# An antibody Fv against an archaeal winged helix-turn-helix protein

The target was a winged helix-turn-helix protein from Archaea.

Target sequence: MHDYSDEELKAHMLYKLARKNRWGGKHTELINVRSALPKEQRHHAERLAKELADAGFLTWLKKTGQIHVSLQSGRRQEIVGFVEKYLGKQYW

Starting Fv, with its heavy (HC) and light (LC) chains each numbered sequentially: VH: QVQLQQSGSEMARPGASVKLPCKASGDTFYKSIFHWVKQRHGHGPEWIGNIIPFNEDANYAEKFKNKVTLTVDRSSRTVYMHLSRLTSEDSAVYYCTRGFFSVPKTYWGQGTSLTVSS VL: DILMTQTPLSLPVSLGDQASISCRSSQNVLNYIGRNRLEWYLQRPGQSPKLLIYKASKRDSGVPDRFSGSGSGTDFTLKISRVEAEDLGIYYCFQLAHIPYTFGGGTKLEIK

Predicted complex (target, then binder):
């Protein structure tokens, strides 16, 4: 079973949020981002999302015990750059 | 060299289910995205959905959500399209396509001709 | 869903003519990072569609330079500077910016 790096996993999480147009106030539950990871590594999702939020790439909202995330609109170029570095440019 | 292999033709009865394979060659299976396209005889192509082998994340056009399920067998590097509750309207050529995150290449399979008749 | 409208539906030509095919989308086909995700395909009789142009204007490898794509946002054009017999068939535009991805209705390039 392939064991992808934290950076590759984060890139897929950011890619999924971008593809679903989840910027700024367009939050989604963290559970919906968890599926961006291979099923064997989905247990990392909350840690990786928190690291992305700490780096300023995600908003982080805790509503009624549920974590909601979105992409930081002001960091669009940096987010795209991260995804391109680890996934590539062709499916943008 | 063939990059995507599909079965040439499939036959089924109304009400049955079928599972159409799309076998990929090469080492970059996990950096690929696969799309499925339906084309009825005499009509234009129609996008069904896609799947990413990395995470098995799938997306479907609304009209196919209750008809189609896409799956991946990573060990055989094969994507499958499952069609259920077949009717004559499902008779068509079904193409799989393979794109990549890292290079600007898109491959089309030769298509599978599905015939649904009693 | 994004409707892709192609004009003309049929384009009769003589070999050596210039040809121009239009594709208009009901919404812009810029993806979430601002790239035009518009493709052009040719389907010859009895064959699968063949990619000609990706990202609105970039030729796929092996595609002759007589094919050129242009446009942005909602209005796109495919031009063939000198039509050859191998260029005959049905042309489709395809957007892959917003799910569900959608094809145009097709333009048949045929001999007068």
């Amino acid at each position: 079973m392939h064991d992808y790096s934290d950076e590759e996993l984060k890139a897929h999480m950011l890619y999924k949020l971008a593809r679903k147009n989840r910027w700024g106030g367009k939050h989604t539950e963290l559970i919906n981002v968890r599926s961006a990871l291979p099923k064997e590594q989905r247990h990392h999702a909350e840690r990786l999302a928190k690291e992305l939020a700490d780096a300023g790439f995600l908003t982080w909202l805790k509503k009624t015990g549920q974590i909601h995330v979105s992409l930081q609109s002001g960091r669009r170029q940096e987010i795209v750059g991260f995804v391109e570095k680890y996934l590539g440019k062709q499916y943008w | 060299q063939v990059q995507l292999q599909q079965s040439g033709s499939e036959m089924a009865r109304p009400g049955a289910s079928v599972k159409l394979p799309c076998k990929a060659s090469g080492d970059t299976f996990y950096k690929s995205i696969f799309h499925w396209v339906k084309q009825r005889h005499g009509h234009g192509p129609e996008w069904i959905g896609n799947i990413i082998p990395f995470n098995e994340d799938a997306n479907y056009a609304e009209k196919f959500k209750n008809k189609v399920t896409l799956t991946v067998d990573r060990s055989s590097r094969t994507v499958y399209m499952h069609l259920s509750r077949l009717t004559s309207e499902d008779s068509a050529v079904y193409y799989c396509t393979r794109g990549f995150f890292s290079v600007p290449k898109t491959y089309w399979g030769q298509g599978t001709s599905l015939t649904v008749s009693s | 869903d994004i409707l892709m409208t192609q004009t003309p539906l049929s384009l009769p030509v003589s070999l050596g003519d210039q040809a121009s095919i239009s594709c208009r989308s009901s919404q812009n086909v810029l993806n979430y990072i601002g790239r035009n995700r518009l493709e052009w395909y040719l389907q010859r009789p009895g064959q699968s569609p063949k990619l000609l142009i990706y990202k609105a204007s970039k030729r796929d490898s092996g595609v002759p330079d007589r094919f050129s794509g242009s446009g942005s946002g909602t209005d796109f054009t495919l031009k063939i500077s000198r039509v050859e017999a191998e260029d005959l068939g049905i042309y489709y535009c395809f957007q892959l910016a917003h799910i569900p991805y959608t094809f145009g209705g097709g333009t048949k390039l045929e001999i007068k």

Every structure and effect described here came from comparing computed models of the complex, and none was measured.

## CDR-L3, CDR-H2 and CDR-L1

The interface after LC L96D was predicted to be less stable. The leucine had made no consistent contact, and the aspartate only grazed target Y91. Elsewhere, HC N59 lost its hydrogen bond to target K20, while HC P104 and LC I33 came away from target Q90 and V80, respectively. A charge with no partner may have unsettled its surroundings. The starting Fv remained the working design.

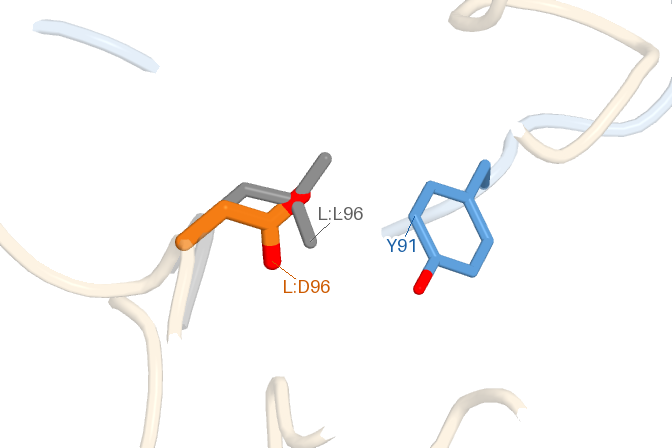
LC L96D beside target Y91, with the old side chain in gray, the new one in orange and the target in blue. Only one of the repeated predictions is pictured each time, with dashes for its possible hydrogen bonds; a bond that most other predictions lack is treated as absent in the text.

The LC A97L substitution greatly enhanced predicted affinity. Alanine had not engaged the target, whereas leucine reached the loop residue N21, and the whole pose shifted. HC N55 and D57 gained hydrogen bonds to target S35, and HC F101 traded target H12 for R19. The contact of HC I33 with target Y91 disappeared, as did the salt bridge from HC R74 to target E40. The benefit probably owed something to this reseating as well as to the leucine's own contact. This mutant became the working design.

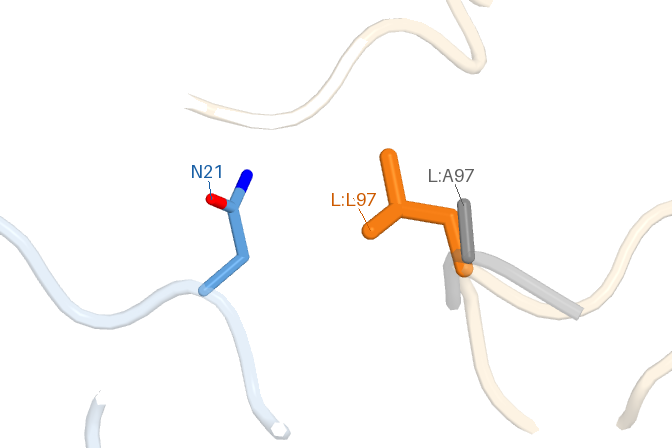
LC A97L beside target N21, with the old binder laid onto the new pose.

With HC N59Q + LC R35F applied, binding was expected to go up. The longer glutamine kept the hydrogen bond to target K20 and also lay against that lysine. Phenylalanine took over the arginine's contact with target W92, where an aromatic ring is a reasonable partner for the indole. Either could have supplied the gain, and both were carried forward.

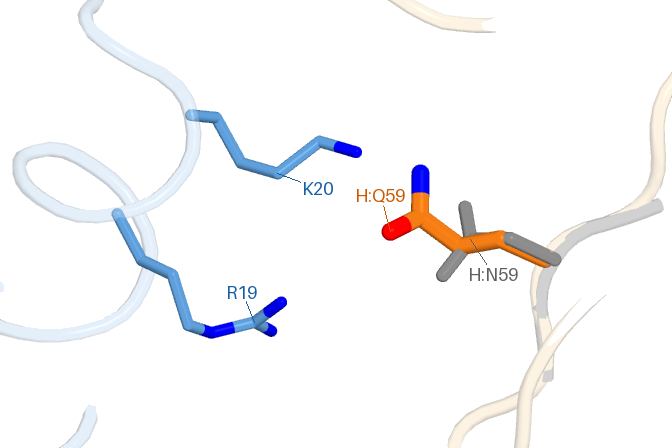
HC N59Q with target R19 and K20.

The modelled interface after LC Y32F + LC I99D was more stable. Phenylalanine gave up the tyrosine's hydrogen bond to the backbone of target S73, but stayed nestled against W23, S73 and R76 and kept its own backbone bonds to N21 and R76. LC I99 had only brushed target K20, and the aspartate made no lasting contact; HC Q59 also stopped leaning on K20. These small losses did not explain the improvement. Both substitutions entered the working design.

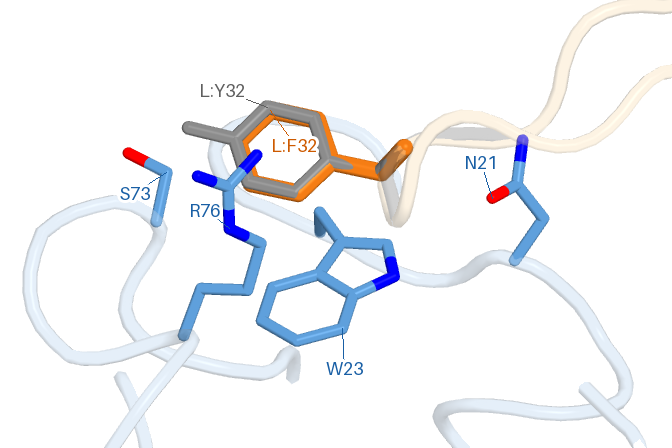
LC Y32F among target N21, W23, S73 and R76.

The HC I52F + HC N55S substitutions sharply reduced predicted affinity. Phenylalanine pressed against target R19, which isoleucine had hardly reached, and HC F101 lost its hold on that arginine. Serine stayed beside target A36 but lacked the asparagine's hydrogen bonds to the S35 and A36 backbone. Crowding near R19 was a plausible cause, although this mutant alone could not separate the two changes. Neither was kept.

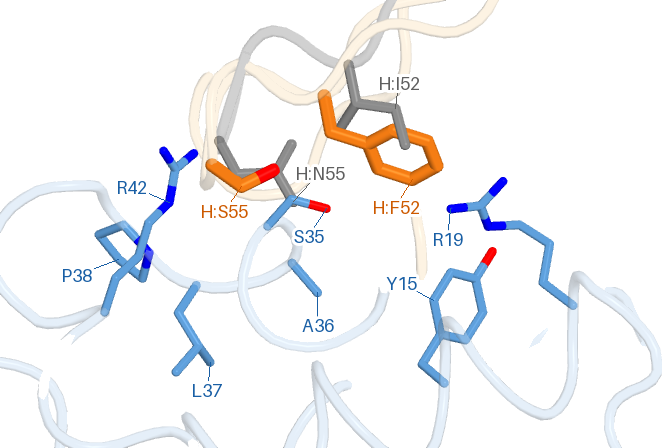
HC I52F + HC N55S near target R19, S35, A36 and R42.

## Around the target's C-terminus

With LC R37K + LC Y54F applied, computed binding went down. Arginine had rested against target W92, whereas lysine hydrogen-bonded to its backbone instead. The framework phenylalanine still met target Y91, as the tyrosine had. Nearby, LC F32 slipped from target N21 and S73 toward A18, V80 and W92, and LC I33 left target W23. Even this conservative pair seemed to disturb the seating of CDR-L1, and it was dropped.

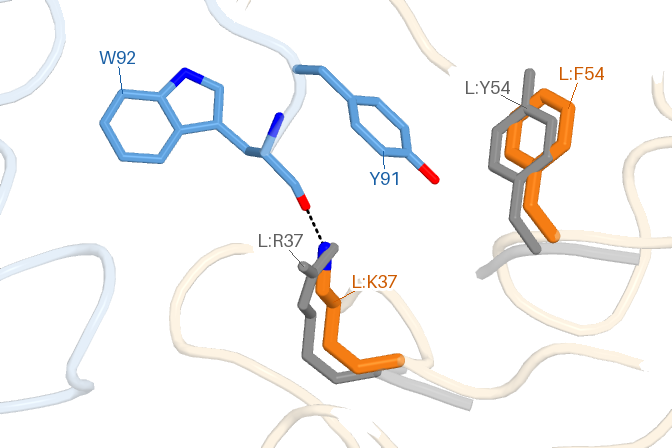
LC R37K + LC Y54F with target Y91 and W92.

The interface after LC I33Y was predicted to be less stable. Isoleucine had spanned a hydrophobic patch formed by target W23, V80 and W92. Tyrosine retained V80 and W92 but missed W23, and the neighbouring LC F32 lost target S73. A long, flat ring apparently fitted this patch less well than a compact branched side chain, so isoleucine stayed.

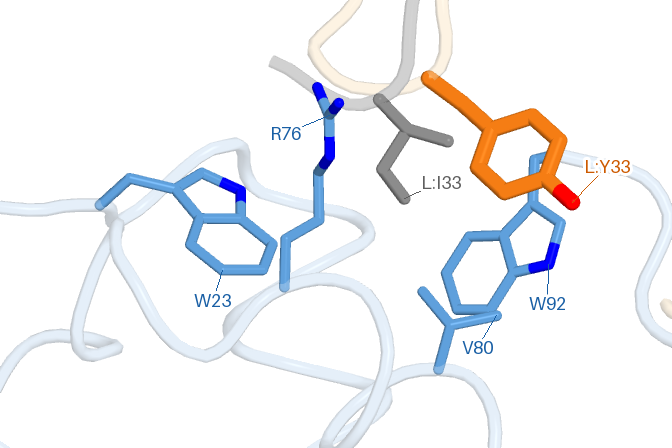
LC I33Y with target W23, R76, V80 and W92.

Combining that substitution with another, as HC V103A + LC I33Y, greatly reduced modelled affinity relative to the working design. Tyrosine again missed target W23, and LC F32 lost its backbone bond to target N21. At HC 103, valine and alanine both merely skimmed target Y91. The steeper fall than with LC I33Y alone suggested that the valine mattered, perhaps by supporting CDR-H3. The pair was discarded.

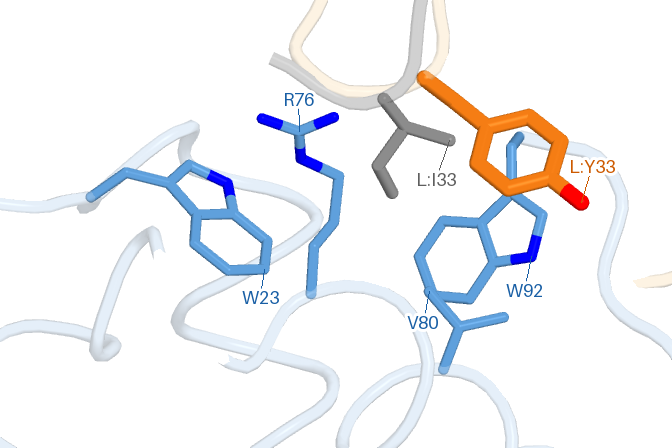
LC I33Y in the double mutant, with target W23, R76, V80 and W92.

With HC V103D + LC I33L applied, binding was expected to go down. Aspartate, like valine, had only a glancing contact with target Y91. Leucine kept target V80 and W92 but lost W23, hinting that branching mattered here as well as hydrophobicity. LC F32 also left target N21 and S73, and HC F101 left R19. The cost could not be divided between the substitutions, and neither was retained.

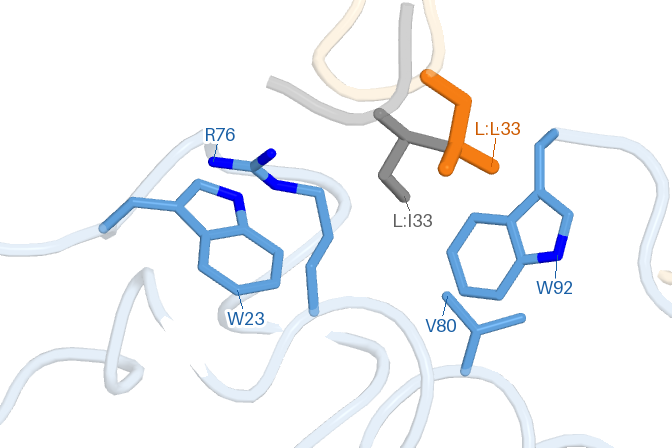
LC I33L with target W23, R76, V80 and W92.

The computed interface after HC P104V was much less stable. Both residues lay against target Y91, and the only contact lost was between HC F101 and target R19. Proline restricts the backbone, so its value may have been in holding CDR-H3 in shape. The working design kept it.

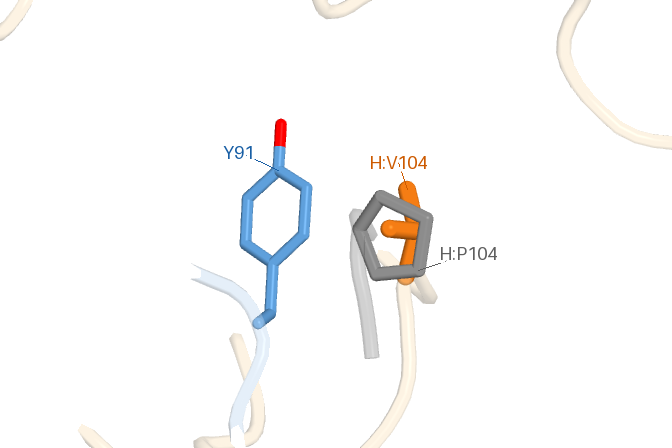
HC P104V beside target Y91.

## CDR-H2 and the light-chain aromatic contacts

The HC N55F + HC E56D substitutions severely reduced predicted affinity. Asparagine had hydrogen-bonded to the backbone of target S35 and A36, and glutamate had formed a salt bridge with target K39. The mutant could not be placed reliably on the target, so its contacts were unknown. A bulky ring at a polar site and a shortened acid were both possible culprits, and both were set aside.

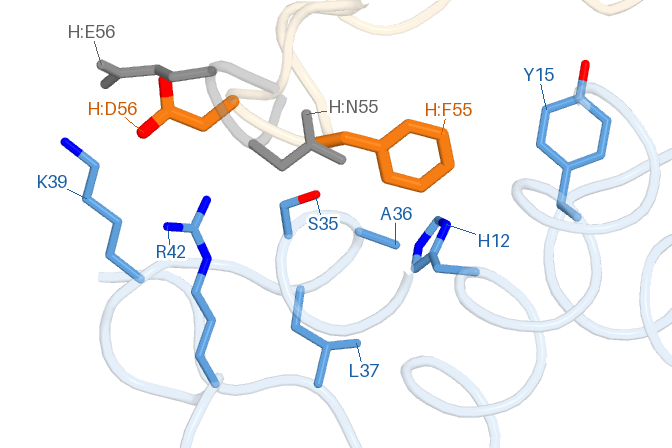
HC N55F + HC E56D with target residues including S35, A36, K39 and R42.

With HC N55H + LC I33T applied, modelled binding fell steeply. Histidine lay along target S35, A36 and L37 without reproducing the asparagine's side-chain hydrogen bonds. The smaller, more polar threonine held only W92 of the target's hydrophobic patch. HC Q59 also lost its bond to target K20, and the return of the salt bridge from HC R74 to target E40 did not compensate. The working design was unchanged.

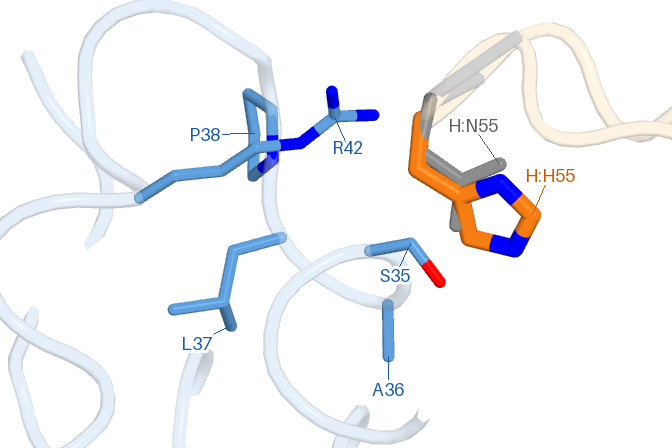
HC N55H alongside target S35 to P38 and R42.

The interface after LC Y54W was predicted to be far less stable. Tryptophan still touched target Y91, but LC F32 lost target N21 and S73, and LC I33 lost W23. The larger ring may have altered how the light chain sat. Similar rearrangements had accompanied milder losses, however, so the contacts did not account for the size of this one. Tyrosine stayed.

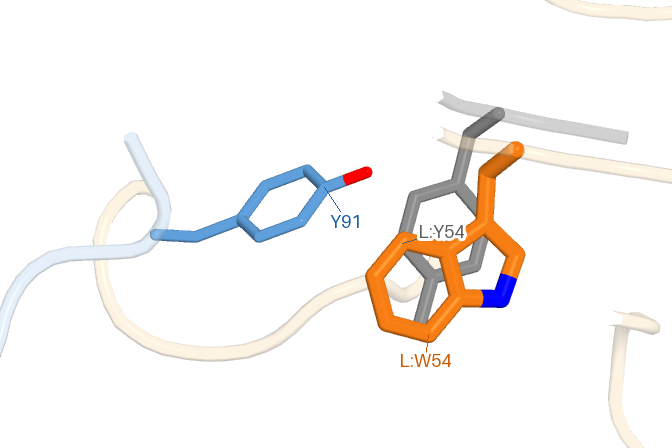
LC Y54W beside target Y91.

The HC F54Y substitution strongly reduced computed affinity. Phenylalanine had fitted among target Y4, H12 and P38. Tyrosine gained a hydrogen bond to H12 but lost P38, while HC F101 left target R19 and LC F32 shifted again. Accommodating the hydroxyl probably pulled the ring out of a largely nonpolar seat, and the mutant was not kept.

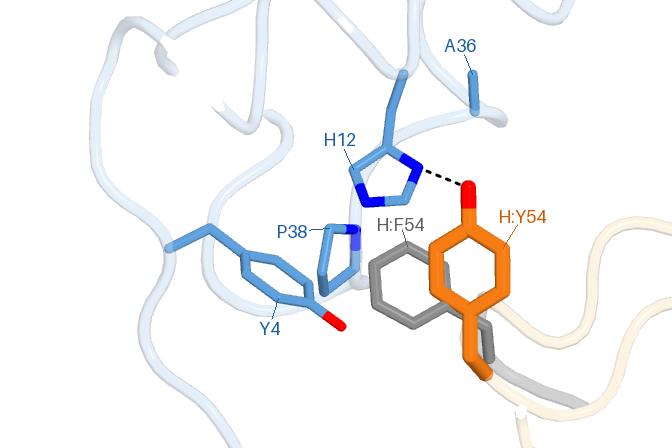
HC F54Y among target Y4, H12, A36 and P38.

With HC E56Q applied, binding was expected to stay about flat. Glutamine still lay against target K39 but could not form the salt bridge. That charge pair evidently added little, as is common where water competes for both partners. The working design retained glutamate.

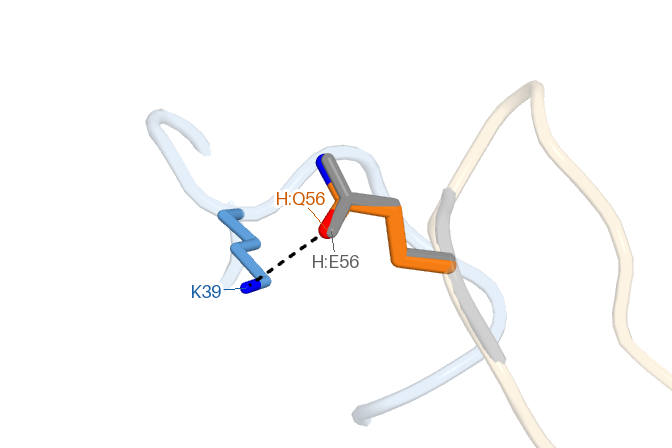
HC E56Q beside target K39.

The modelled interface after HC D57Q was much less stable. Aspartate had made a salt bridge to target K16 and a hydrogen bond to S35, both helical residues. Glutamine lost these and simply rested on S35, and contacts to target K39, R19 and N21 gave way elsewhere. Unlike its neighbour, this short acid appeared to be an anchor, and it stayed.

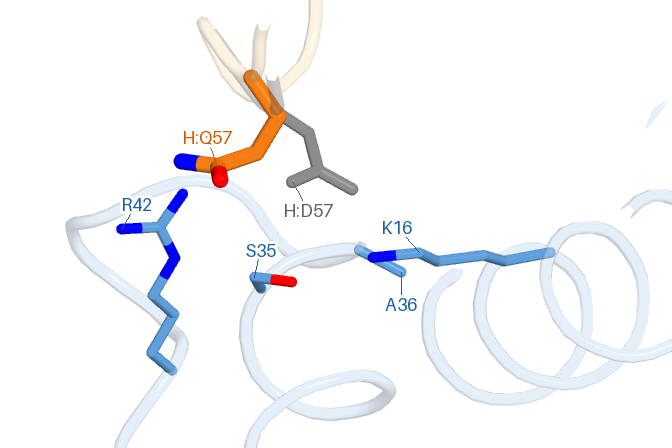
HC D57Q with target K16, S35, A36 and R42.

The LC F32P + LC F35L substitutions reduced predicted affinity. Proline preserved the contacts with target W23 and R76 but lost S73 and the backbone bond to N21, consistent with its smaller ring and lack of an amide hydrogen. Leucine still met target W92. Across the interface, HC Q59 lost its hydrogen bond to target K20 and HC F101 left R19. Neither change could be blamed alone, and both phenylalanines were kept.

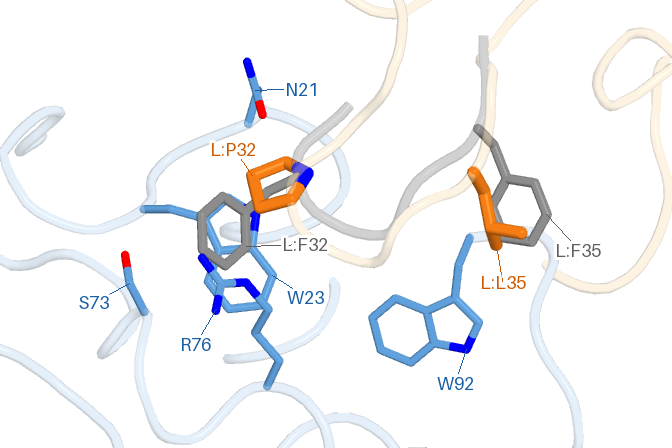
LC F32P + LC F35L with target N21, W23, S73, R76 and W92.

The interface after HC N55S + HC A58T was predicted to be about as stable as before. Serine gave up the hydrogen bonds to the backbone of target S35 and A36, but remained against A36 and kept its own backbone bond to R42. Threonine, like alanine, made no persistent contact. Unless it compensated indirectly, the asparagine's side-chain bonds were dispensable, which pointed to HC I52F as the likelier problem in the earlier pairing. This mutant was not adopted.

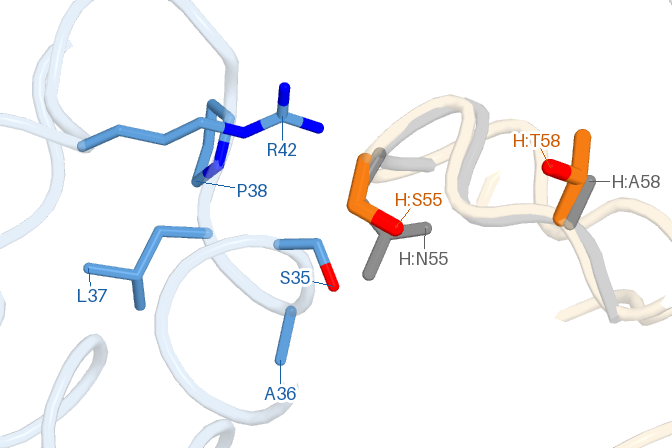
HC N55S + HC A58T near target S35 to P38 and R42.

## The whole interface

The best design carried HC N59Q + LC Y32F + LC R35F + LC A97L + LC I99D. It was predicted to bind far better than the starting Fv, with a confidently modelled interface.

Final sequence: VH: QVQLQQSGSEMARPGASVKLPCKASGDTFYKSIFHWVKQRHGHGPEWIGNIIPFNEDAQYAEKFKNKVTLTVDRSSRTVYMHLSRLTSEDSAVYYCTRGFFSVPKTYWGQGTSLTVSS VL: DILMTQTPLSLPVSLGDQASISCRSSQNVLNFIGFNRLEWYLQRPGQSPKLLIYKASKRDSGVPDRFSGSGSGTDFTLKISRVEAEDLGIYYCFQLLHDPYTFGGGTKLEIK

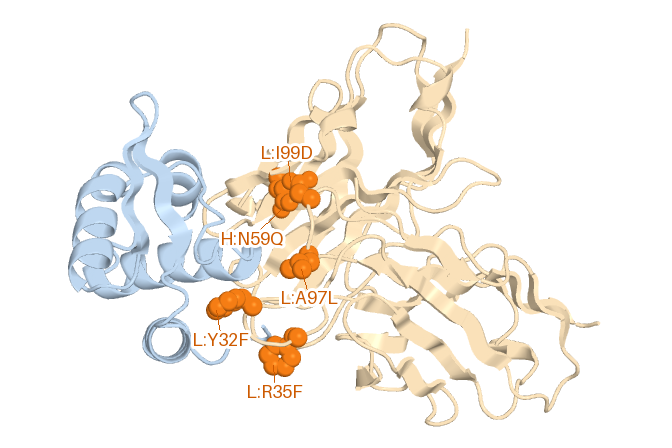
The final complex, with the target in pale blue, the binder in pale orange and the side chains that differ from the start as orange spheres.

On the light chain, the predictions favored closely fitted hydrophobic side chains. Leucine at LC 97, against target N21, gave the clearest gain, and isoleucine at LC 33 was the only residue tried that spanned target W23, V80 and W92. Phenylalanines at LC 32 and 35 suited the same surface, although each arrived with another substitution. Around target Y91 and W92, the models preferred to keep LC R37, LC Y54, HC V103 and HC P104, with HC F101 lying against target Y15 and R19.

In CDR-H2, they favored phenylalanine at HC 54 among target Y4, H12 and P38, a small polar residue at HC 55, and aspartate at HC 57 for target K16 and S35. An amide at HC 59 served target K20, while the charge at HC 56 was optional. They argued against extra bulk at LC 54 and probably HC 52 and 55, an unpaired acid at LC 96, and a hydroxyl at HC 54, even though it offered a new hydrogen bond.